# A nanobody against a Gordonia NYN domain, swap by swap

The target was the NYN domain-containing protein from Gordonia phosphorivorans.

Target sequence: MNATISIPSYRDVCAQRRLVLVDIENAARGATTSPDHVQTLRAEISHTLHLGAWDQIIVGCSHYSLLSAKLGWPTARFVVRSGPDGADLALLAELAQIDTSRFAELALVSGDHLFAPAVAAAGIPTTVLSHRTSLSRELRLAANRIRLLSTNHPAAA

Starting nanobody sequence: QVQLQESGGGLVQAGGSLRLSCAASRSISDFIFLNWYRQPPGMQRELVATIFGETNIFYADSVKGRFTISRDRARNTVYLQMNSLKPEDTGVYYCNAISVSRYSPSSYLYWGQGTQVTVSS

This is the structural model for those sequences.
């Protein structure tokens, strides 16, 4: 019993994985049928959250948006559900199966109040990225940090 | 379709206890969230407690250590045990559930009608 015991530093612990949940249709403010639109949203989300190799990214969408979303964000894992709030429910069902204690942080791209109990119950620091006008009071109160989608993807841009 | 019915509210003196029940008309095993909200007089509704998935439980800071959320799958009922009640706990308490049931894919969010809790000093 003489090996040097390597104790993780605070920086080593903070370099652990982040779980990233993206409701791509919430970010798009509707269904997306264009891979270019998804690529633009991906770029803004990636820049704002500083996405990197330690991020485990799950994108939720309807069956109508799936092809465009896969073409625009091919490296993400997808969960798919159509119908009212379908993407929200698919992401929530996935999150319910994940042991969040294995992640250093949760990031959520949505303003929908349906996520507020999940964010409150996650037990890890949580960042919410949303359009200002779509951010529910309940979700704002549940999150540790709020970031805003500030780039409008208008035809004028 | 799912119906949620709260019961167990009433008038209680400060320091007292109440147990709220929320009976579901179908199995609660299909719910990914089971929540209690409250709406204090003249205020916005706020989250009080939640069960998420199998093991995640949340309590608002204002109720931690005093309230306990639980469920009984055999009775399809969610409970909120409220101890050491304070006047600021007064409000209408609502049960809320989210389901991903394949039997009702267009109906996923359910609210009870609420039960009044009044805590006097």
């Amino acid at each position: 019993m003489n090996a040097t015991i390597s104790i993780p530093s605070y920086r080593d612990v903070c370099a652990q994985r982040r779980l990233v949940l993206v409701d791509i249709e919430n970010a798009a403010r509707g269904a997306t049928t264009s891979p270019d639109h998804v690529q633009t949203l991906r770029a803004e989300i990636s820049h704002t959250l500083h996405l990197g190799a330690w991020d485990q990214i799950i994108v939720g969408c309807s069956h109508y948006s799936l092809l465009s979303a896969k073409l625009g964000w091919p490296t993400a894992r997808f969960v798919v559900r159509s119908g009212p709030d379908g993407a929200d429910l698919a992401l929530l069902a996935e999150l319910a199966q994940i042991d969040t204690s294995r992640f250093a942080e949760l990031a959520l791209v949505s303003g929908d109040h349906l996520f507020a109990p999940a964010v409150a119950a996650a037990g890890i620091p949580t960042t919410v990225l949303s359009h200002r006008t779509s951010l529910s009071r309940e979700l704002r109160l549940a999150a540790n940090r709020i970031r805003l989608l500030s780039t409008n993807h208008p035809a004028a841009a | 379709q799912v119906q949620l019915q709260e019961s167990g509210g009433g008038l209680v003196q400060a320091g007292g206890s109440l147990r709220l029940s929320c009976a579901a008309s179908r199995s609660i095993s299909d719910f990914i969230f089971l929540n209690w909200y409250r709406q204090p007089p003249g205020m916005q509704r706020e989250l009080v407690a939640t069960i998420f998935g199998e093991t995640n439980i949340f309590y608002a800071d204002s109720v931690k250590g005093r309230f306990t959320i639980s469920r009984d799958r055999a009775r399809n009922t969610v409970y909120l045990q409220m101890n050491s009640l304070k006047p600021e706990d007064t409000g209408v308490y609502y049960c809320n559930a989210i389901s991903v049931s394949r039997y009702s894919p267009s109906s996923y969010l359910y609210w009870g009608q609420g039960t009044q809790v009044t805590v006097s000093s």

However plausible they seem, all structures and binding effects here are computed predictions, not measurements.

## The binding loops and the target's helices

It was T to F at position 50 and P to D at position 105, numbered sequentially along the nanobody, that came first: predicted binding worsened greatly. The binder's T50 had rested against target P117, while its P105 had only grazed target R81. The mutant could not be placed reliably on the target, perhaps because a ring was too bulky at position 50. The starting design remained the incumbent, the best design so far.

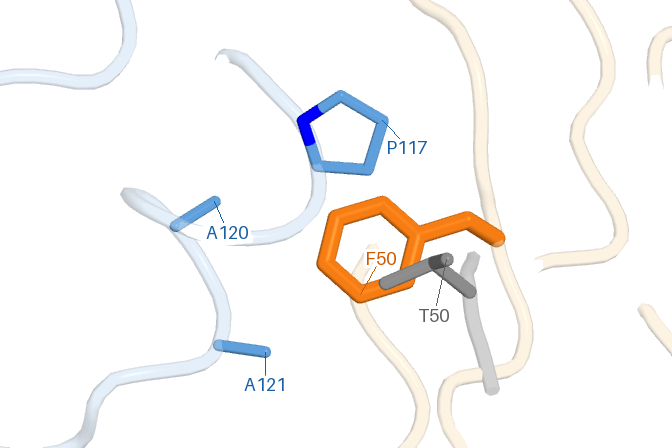
T to F at position 50 beside target P117, A120 and A121, with the old side chain gray, the new one orange and target residues blue. The close-ups each come from a single predicted structure, whose polar contacts are dashed; the description keeps to bonds found in a majority of the models.

For this binder, V to L at position 100 with Y to W at position 108 was predicted to hinder binding severely. V100 had lain against target L89 and A93, and Y108 against target P84, D85, L89 and L114, hydrogen-bonding to D85. No convincing complex emerged. Both swaps added bulk, which a snug patch may not have accommodated.

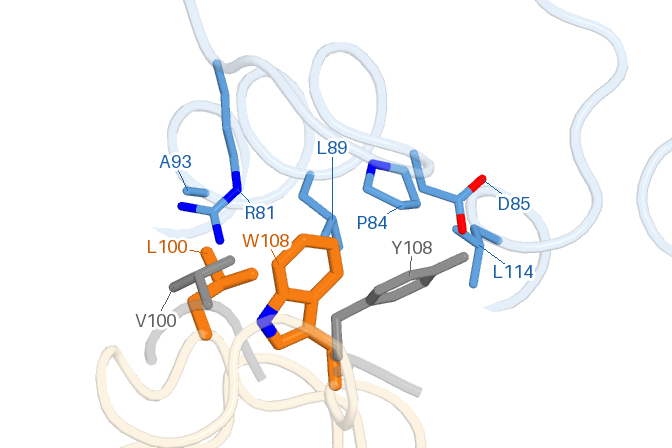
Y to W at position 108 and V to L at position 100, near target D85, L89 and A93.

The binder was changed by F to L at position 58 and V to I at position 100. What followed was a large predicted impairment. F58 had covered target A120 and A121, and V100 target L89 and A93; the new contacts were uncertain. Both replacements were hydrophobic, suggesting that shape mattered as well as greasiness.

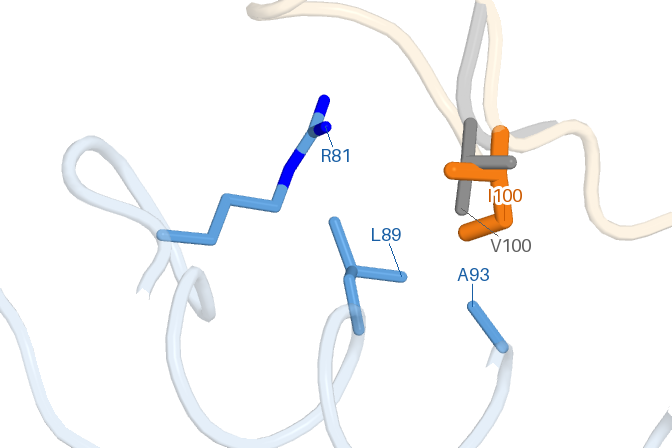
V to I at position 100, with target R81, L89 and A93.

Once I to L at position 32 and L to P at position 109 were made, the modelled interaction was badly undermined. I32 had met target L92 and A96, and L109 target L114. The mutant had no dependable binding geometry. Proline restricts the backbone and lacks an amide hydrogen, so it may have distorted CDR3, the third binding loop, though neither swap was tested alone.

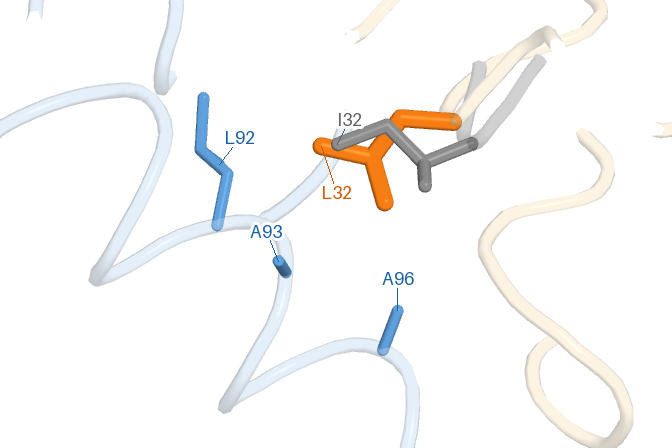
I to L at position 32, with target L92, A93 and A96.

The mutant with N to L at position 56 and Y to F at position 108, set against the incumbent, was predicted to be worse. N56 had only brushed target A121, whereas Y108 had hydrogen-bonded to target D85. Phenylalanine keeps tyrosine's ring but drops its hydroxyl, a plausible cost beside an aspartate, although no trustworthy structure was available to check this.

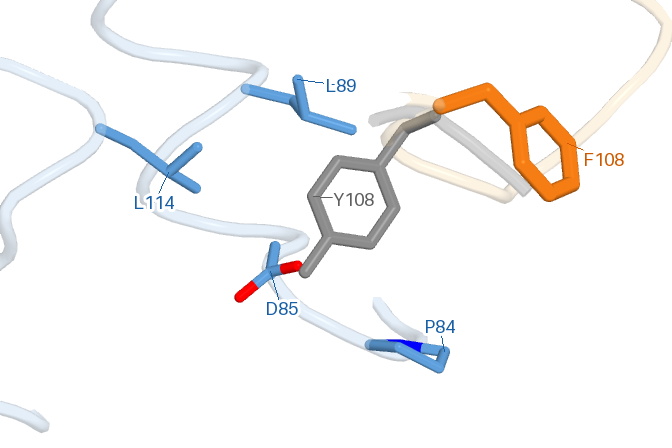
Y to F at position 108, among target P84, D85, L89 and L114.

Grafting T to Y at position 50 and V to K at position 100 onto the incumbent greatly loosened its predicted grip, leaving its placement unresolved. Tyrosine may have crowded target P117, where threonine had fitted. Lysine brought a charge to where valine had met target L89 and A93, and burying a charge without a partner is generally costly.

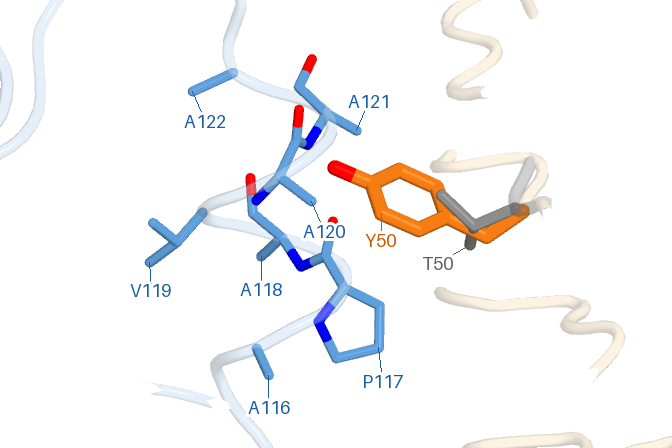
T to Y at position 50, with the mutant laid onto the incumbent's pose near target A116 through A122.

## Around CDR2

It was G to Q at position 53 and N to Q at position 56 that came next, and computed binding worsened sharply. The original residues had made glancing contact with target A96 and A121, respectively. The longer side chains yielded no credible complex. Such faint contacts did not explain the loss, though glycine can permit loop shapes that other residues resist.

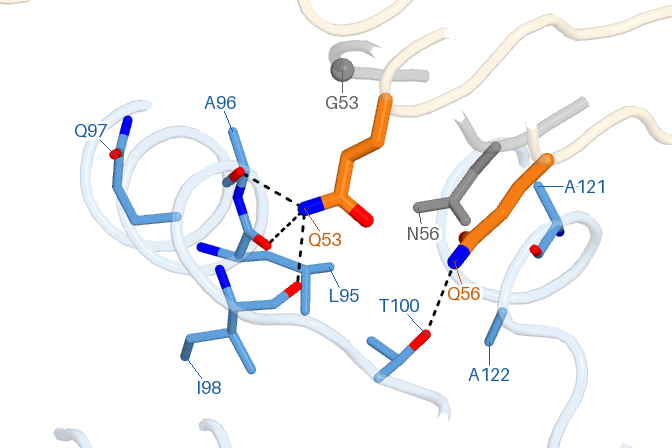
G to Q at position 53 and N to Q at position 56, near target A96 and A121.

For this binder, T to Y at position 50 with F to I at position 52 strongly hindered predicted binding. F52 had spanned target L95, A96, A118 and A121, while T50 had met target P117. The mutant's orientation was uncertain. Every mutant with an aromatic ring at position 50 had fared badly, hinting at limited room, but each had carried another swap.

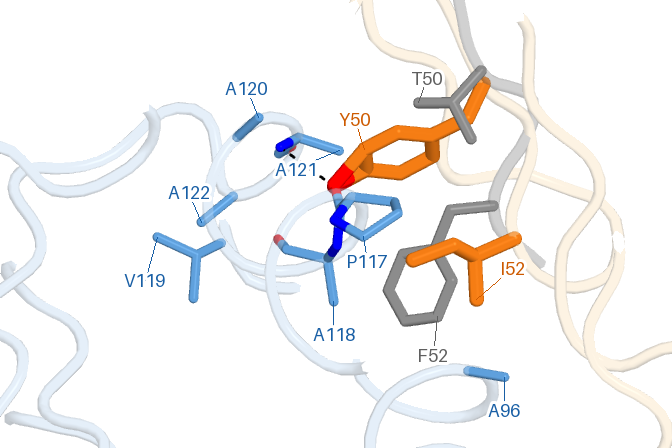
T to Y at position 50 and F to I at position 52, near target A96, P117, A118 and A121.

The binder was changed by F to V at position 52 and I to L at position 98. What followed was a predicted enhancement, and both swaps entered the incumbent. V52 kept target A96, A118 and A121 but lost L95, and the binder's Y108 slipped off target P84. Where I98 had merely skimmed target L89 and L114, L98 settled against L89 and L92. Leucine branches farther from the backbone than isoleucine, which may have suited this hydrophobic surface, but the gain belonged to the pair.

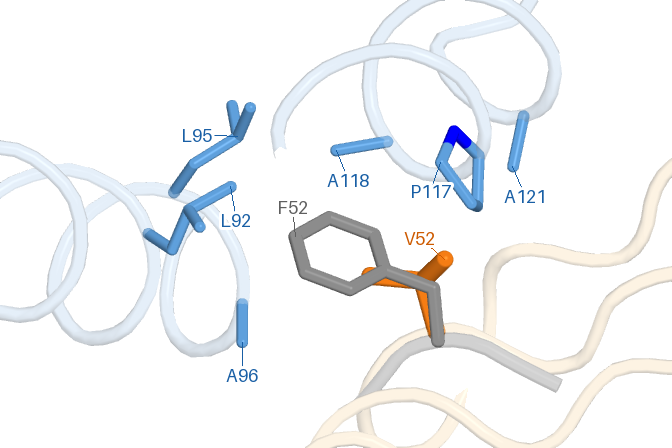
F to V at position 52, facing target L95, A96, A118 and A121.

Once F to W at position 58 and L to E at position 109 were made, the modelled interaction was greatly strengthened, and this mutant became the incumbent. W58 still covered target A120 and A121 and added a hydrogen bond to the backbone of A120, something tryptophan's ring NH allows and phenylalanine's ring does not. L109 had by then only grazed target H113 and L114; E109 pressed against both and hydrogen-bonded to H113.

Each swap thus combined packing with a polar bond, a likely reason for their joint gain. Elsewhere, the binder's N56 gained a hydrogen bond to the backbone of target A121, while its F33 lost target P117 and its V52 lost target A121.

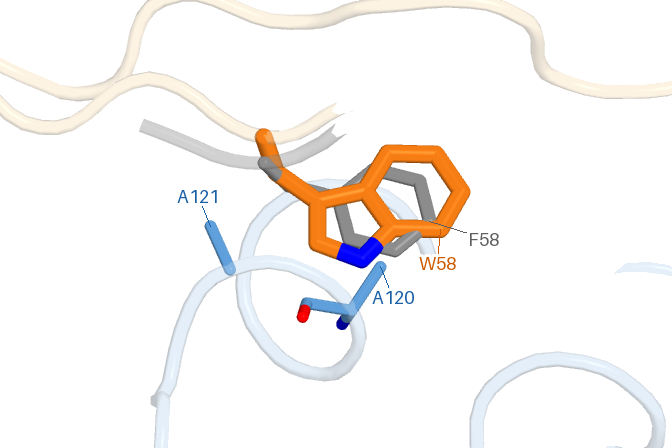
F to W at position 58, beside target A120 and A121.

Compared with the incumbent, the mutant with W to F at position 58 and L to W at position 98 was predicted to be far worse. It could not be positioned with confidence. Phenylalanine removed the donor that had bonded to target A120, and tryptophan may have been too large where the binder's L98 had lightly touched target L89, L92 and L114.

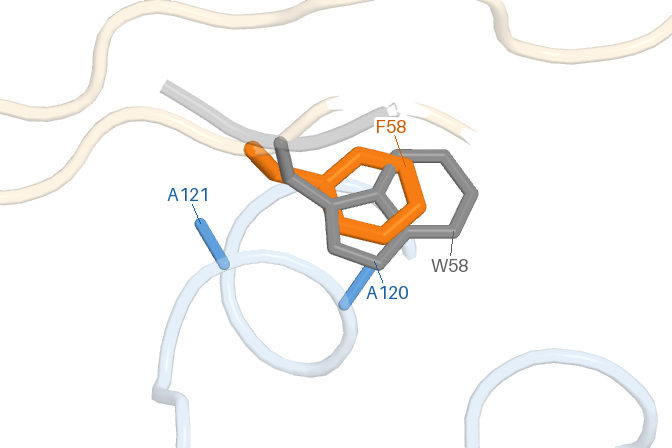
W to F at position 58, beside target A120 and A121.

Grafting N to I at position 56 and W to V at position 58 onto the incumbent loosened its computed grip drastically. N56 and W58 had hydrogen-bonded to the target backbone at A121 and A120, respectively. No reliable arrangement emerged, but neither new side chain could make such a bond, and valine offered much less surface for covering the alanines.

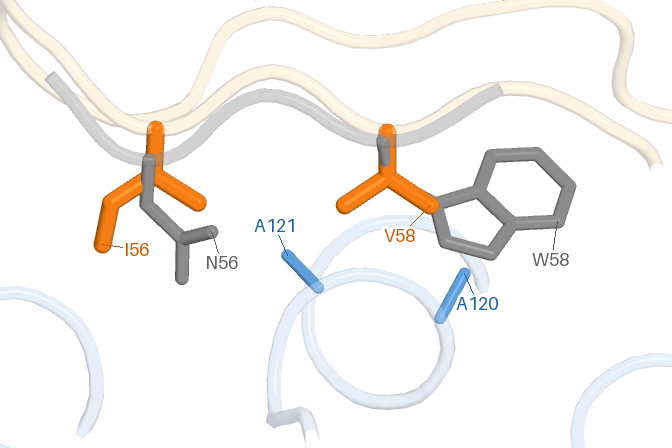
W to V at position 58 and N to I at position 56, with target A120 and A121.

It was W to M at position 58 with Y to N at position 108 that followed: predicted binding worsened greatly. M58 stayed against target A120 and A121 without the hydrogen bond. N108 kept target L89 but lost tyrosine's packing and bond with target D85, probably for lack of reach. The binder's N56 also lost its bond. Gains elsewhere, including a salt bridge from binder R45 to target E138, did not compensate.

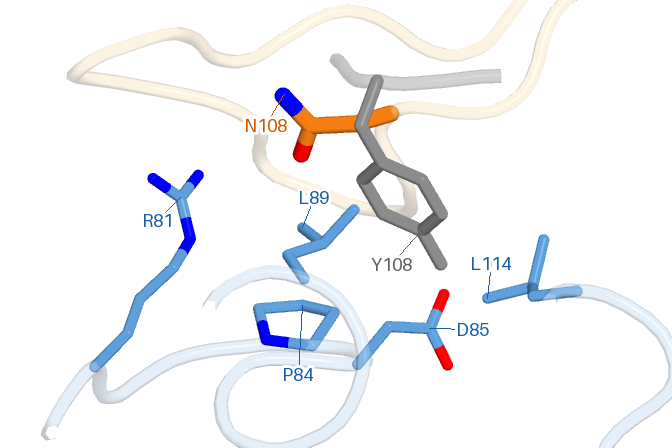
Y to N at position 108, among target P84, D85, L89 and L114.

## CDR1 and the surface around target P117

For this binder, N to E at position 35 with R to K at position 102 was expected to hinder binding severely. N35 had rested on target P117; E35 instead formed a salt bridge with target K70, with the nanobody sitting differently. R102 had brushed target R81 and E94, and K102 found no lasting partner. An attractive charge pair in a different binding mode was no guarantee of a better design.

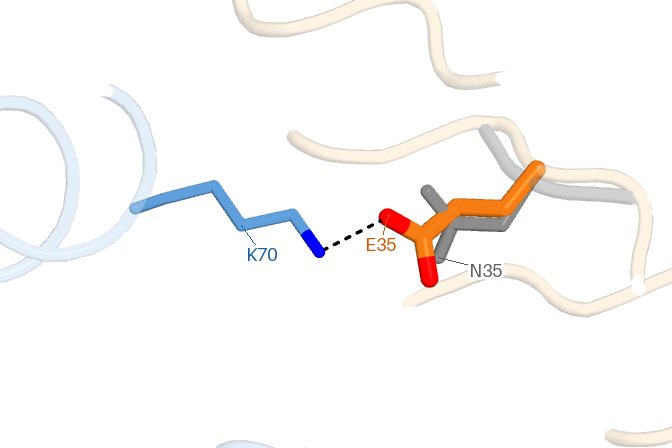
N to E at position 35 beside target K70, with the old binder laid onto the new pose.

The binder was changed by F to V at position 33 and W to M at position 58. A large predicted impairment followed. V33 kept target L92 and traded A118 for P117, while M58 again packed without bonding to target A120. Hydrogen bonds from binder N56 to target A121 and from the backbone of binder S101 to target R81 also vanished. Extra packing by binder V52 apparently could not offset these losses.

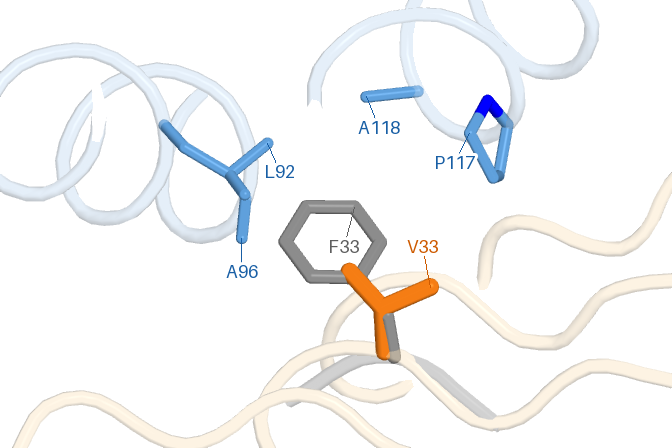
F to V at position 33, with target L92, A96, P117 and A118.

Once N to D at position 35 and S to A at position 101 were made, the computed interaction was severely undermined, with no dependable placement. S101 had bonded to target R81 through its backbone, which alanine could in principle also do. Aspartate resembles asparagine in shape, so its charge beside the nonpolar target P117 was a reasonable, though unproven, suspect.

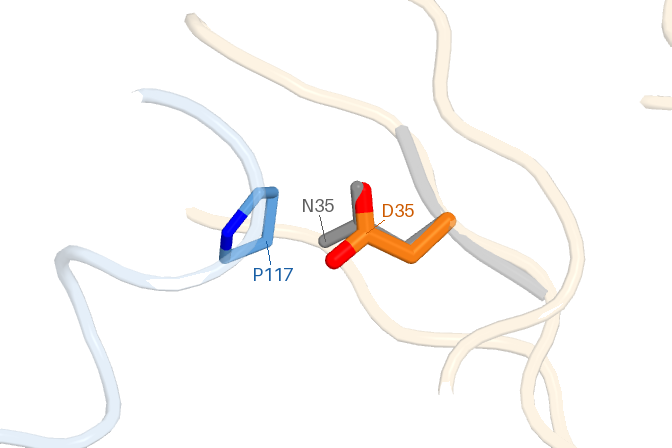
N to D at position 35 near target P117, with the mutant laid onto the incumbent's pose.

Set against the incumbent, the mutant with F to S at position 33 and V to F at position 52 was predicted to be better, and both swaps were kept. F33 had lain against target L92 and A118, whereas S33 only grazed P117. V52 had been left with just target A96, but F52 reached L92, L95, A96 and A118, taking over the vacated surface. The backbone bond to target R81 passed from binder S101 to V100, and binder N56 lost its bond.

Removing F52 and restoring it had now each been part of an improvement, suggesting that its value depended on its neighbors. A small residue at position 33 may have given the ring room.

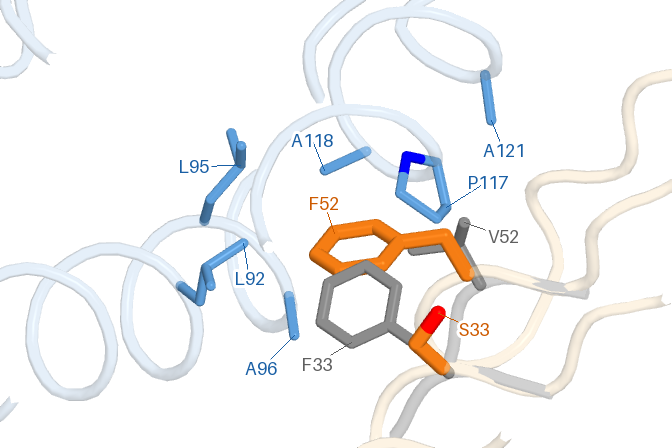
V to F at position 52 and F to S at position 33, facing target L92, L95, A96, P117 and A118.

Grafting N to F at position 35 and S to Q at position 101 onto the incumbent greatly loosened its predicted grip. F35 met target P117 as asparagine had, and Q101, like serine, only skimmed target R81. The binder's L47 lost target P117, while its Y37 gained target E138. The ring may have crowded out L47, but these modest changes did not fully explain so large a drop.

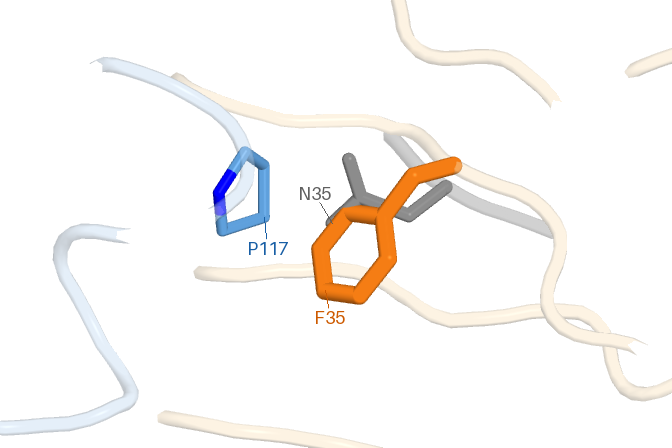
N to F at position 35, beside target P117.

## The whole interface

The best design overall, predicted to bind far better than the start and modelled with a confident interface, carried F to S at position 33, F to W at position 58, I to L at position 98 and L to E at position 109.

Final sequence: QVQLQESGGGLVQAGGSLRLSCAASRSISDFISLNWYRQPPGMQRELVATIFGETNIWYADSVKGRFTISRDRARNTVYLQMNSLKPEDTGVYYCNALSVSRYSPSSYEYWGQGTQVTVSS

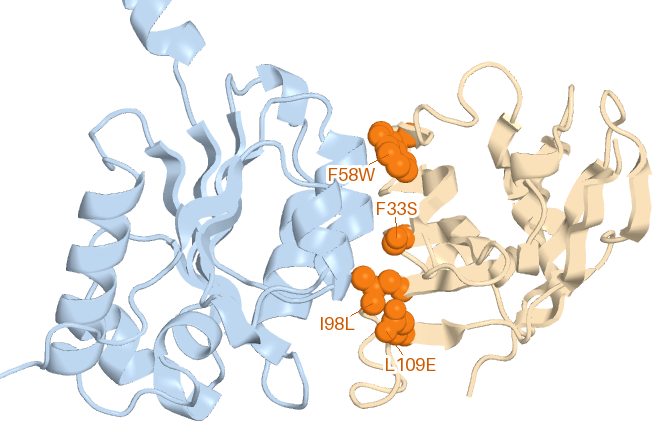
The whole final complex, with the target pale blue, the binder pale orange and side chains that differ from the start as orange spheres.

The predictions favored closely fitted hydrophobic side chains against the target's helices: binder I32 on target L92 and A96, binder V100 on target L89 and A93, and an aromatic F52 paired with a small S33 in the binder. Around these, they favored residues that both packed and hydrogen-bonded: W58 to the backbone of target A120, Y108 to target D85 and E109 to target H113. The binder's N35, L47 and T50 surrounded target P117, and its framework residues Q44 and R45 bonded to target R137. Binder L98 was retained but made no firm contact in the end.

Because swaps came in pairs, the warnings for single positions remained inferences. In the binder, the predictions favored avoiding rings at position 50, acidic or bulky residues at 35, tryptophan at 98, larger side chains at 100, proline at 109, and any replacement of W58 or Y108 that gave up its reach or its hydrogen bond.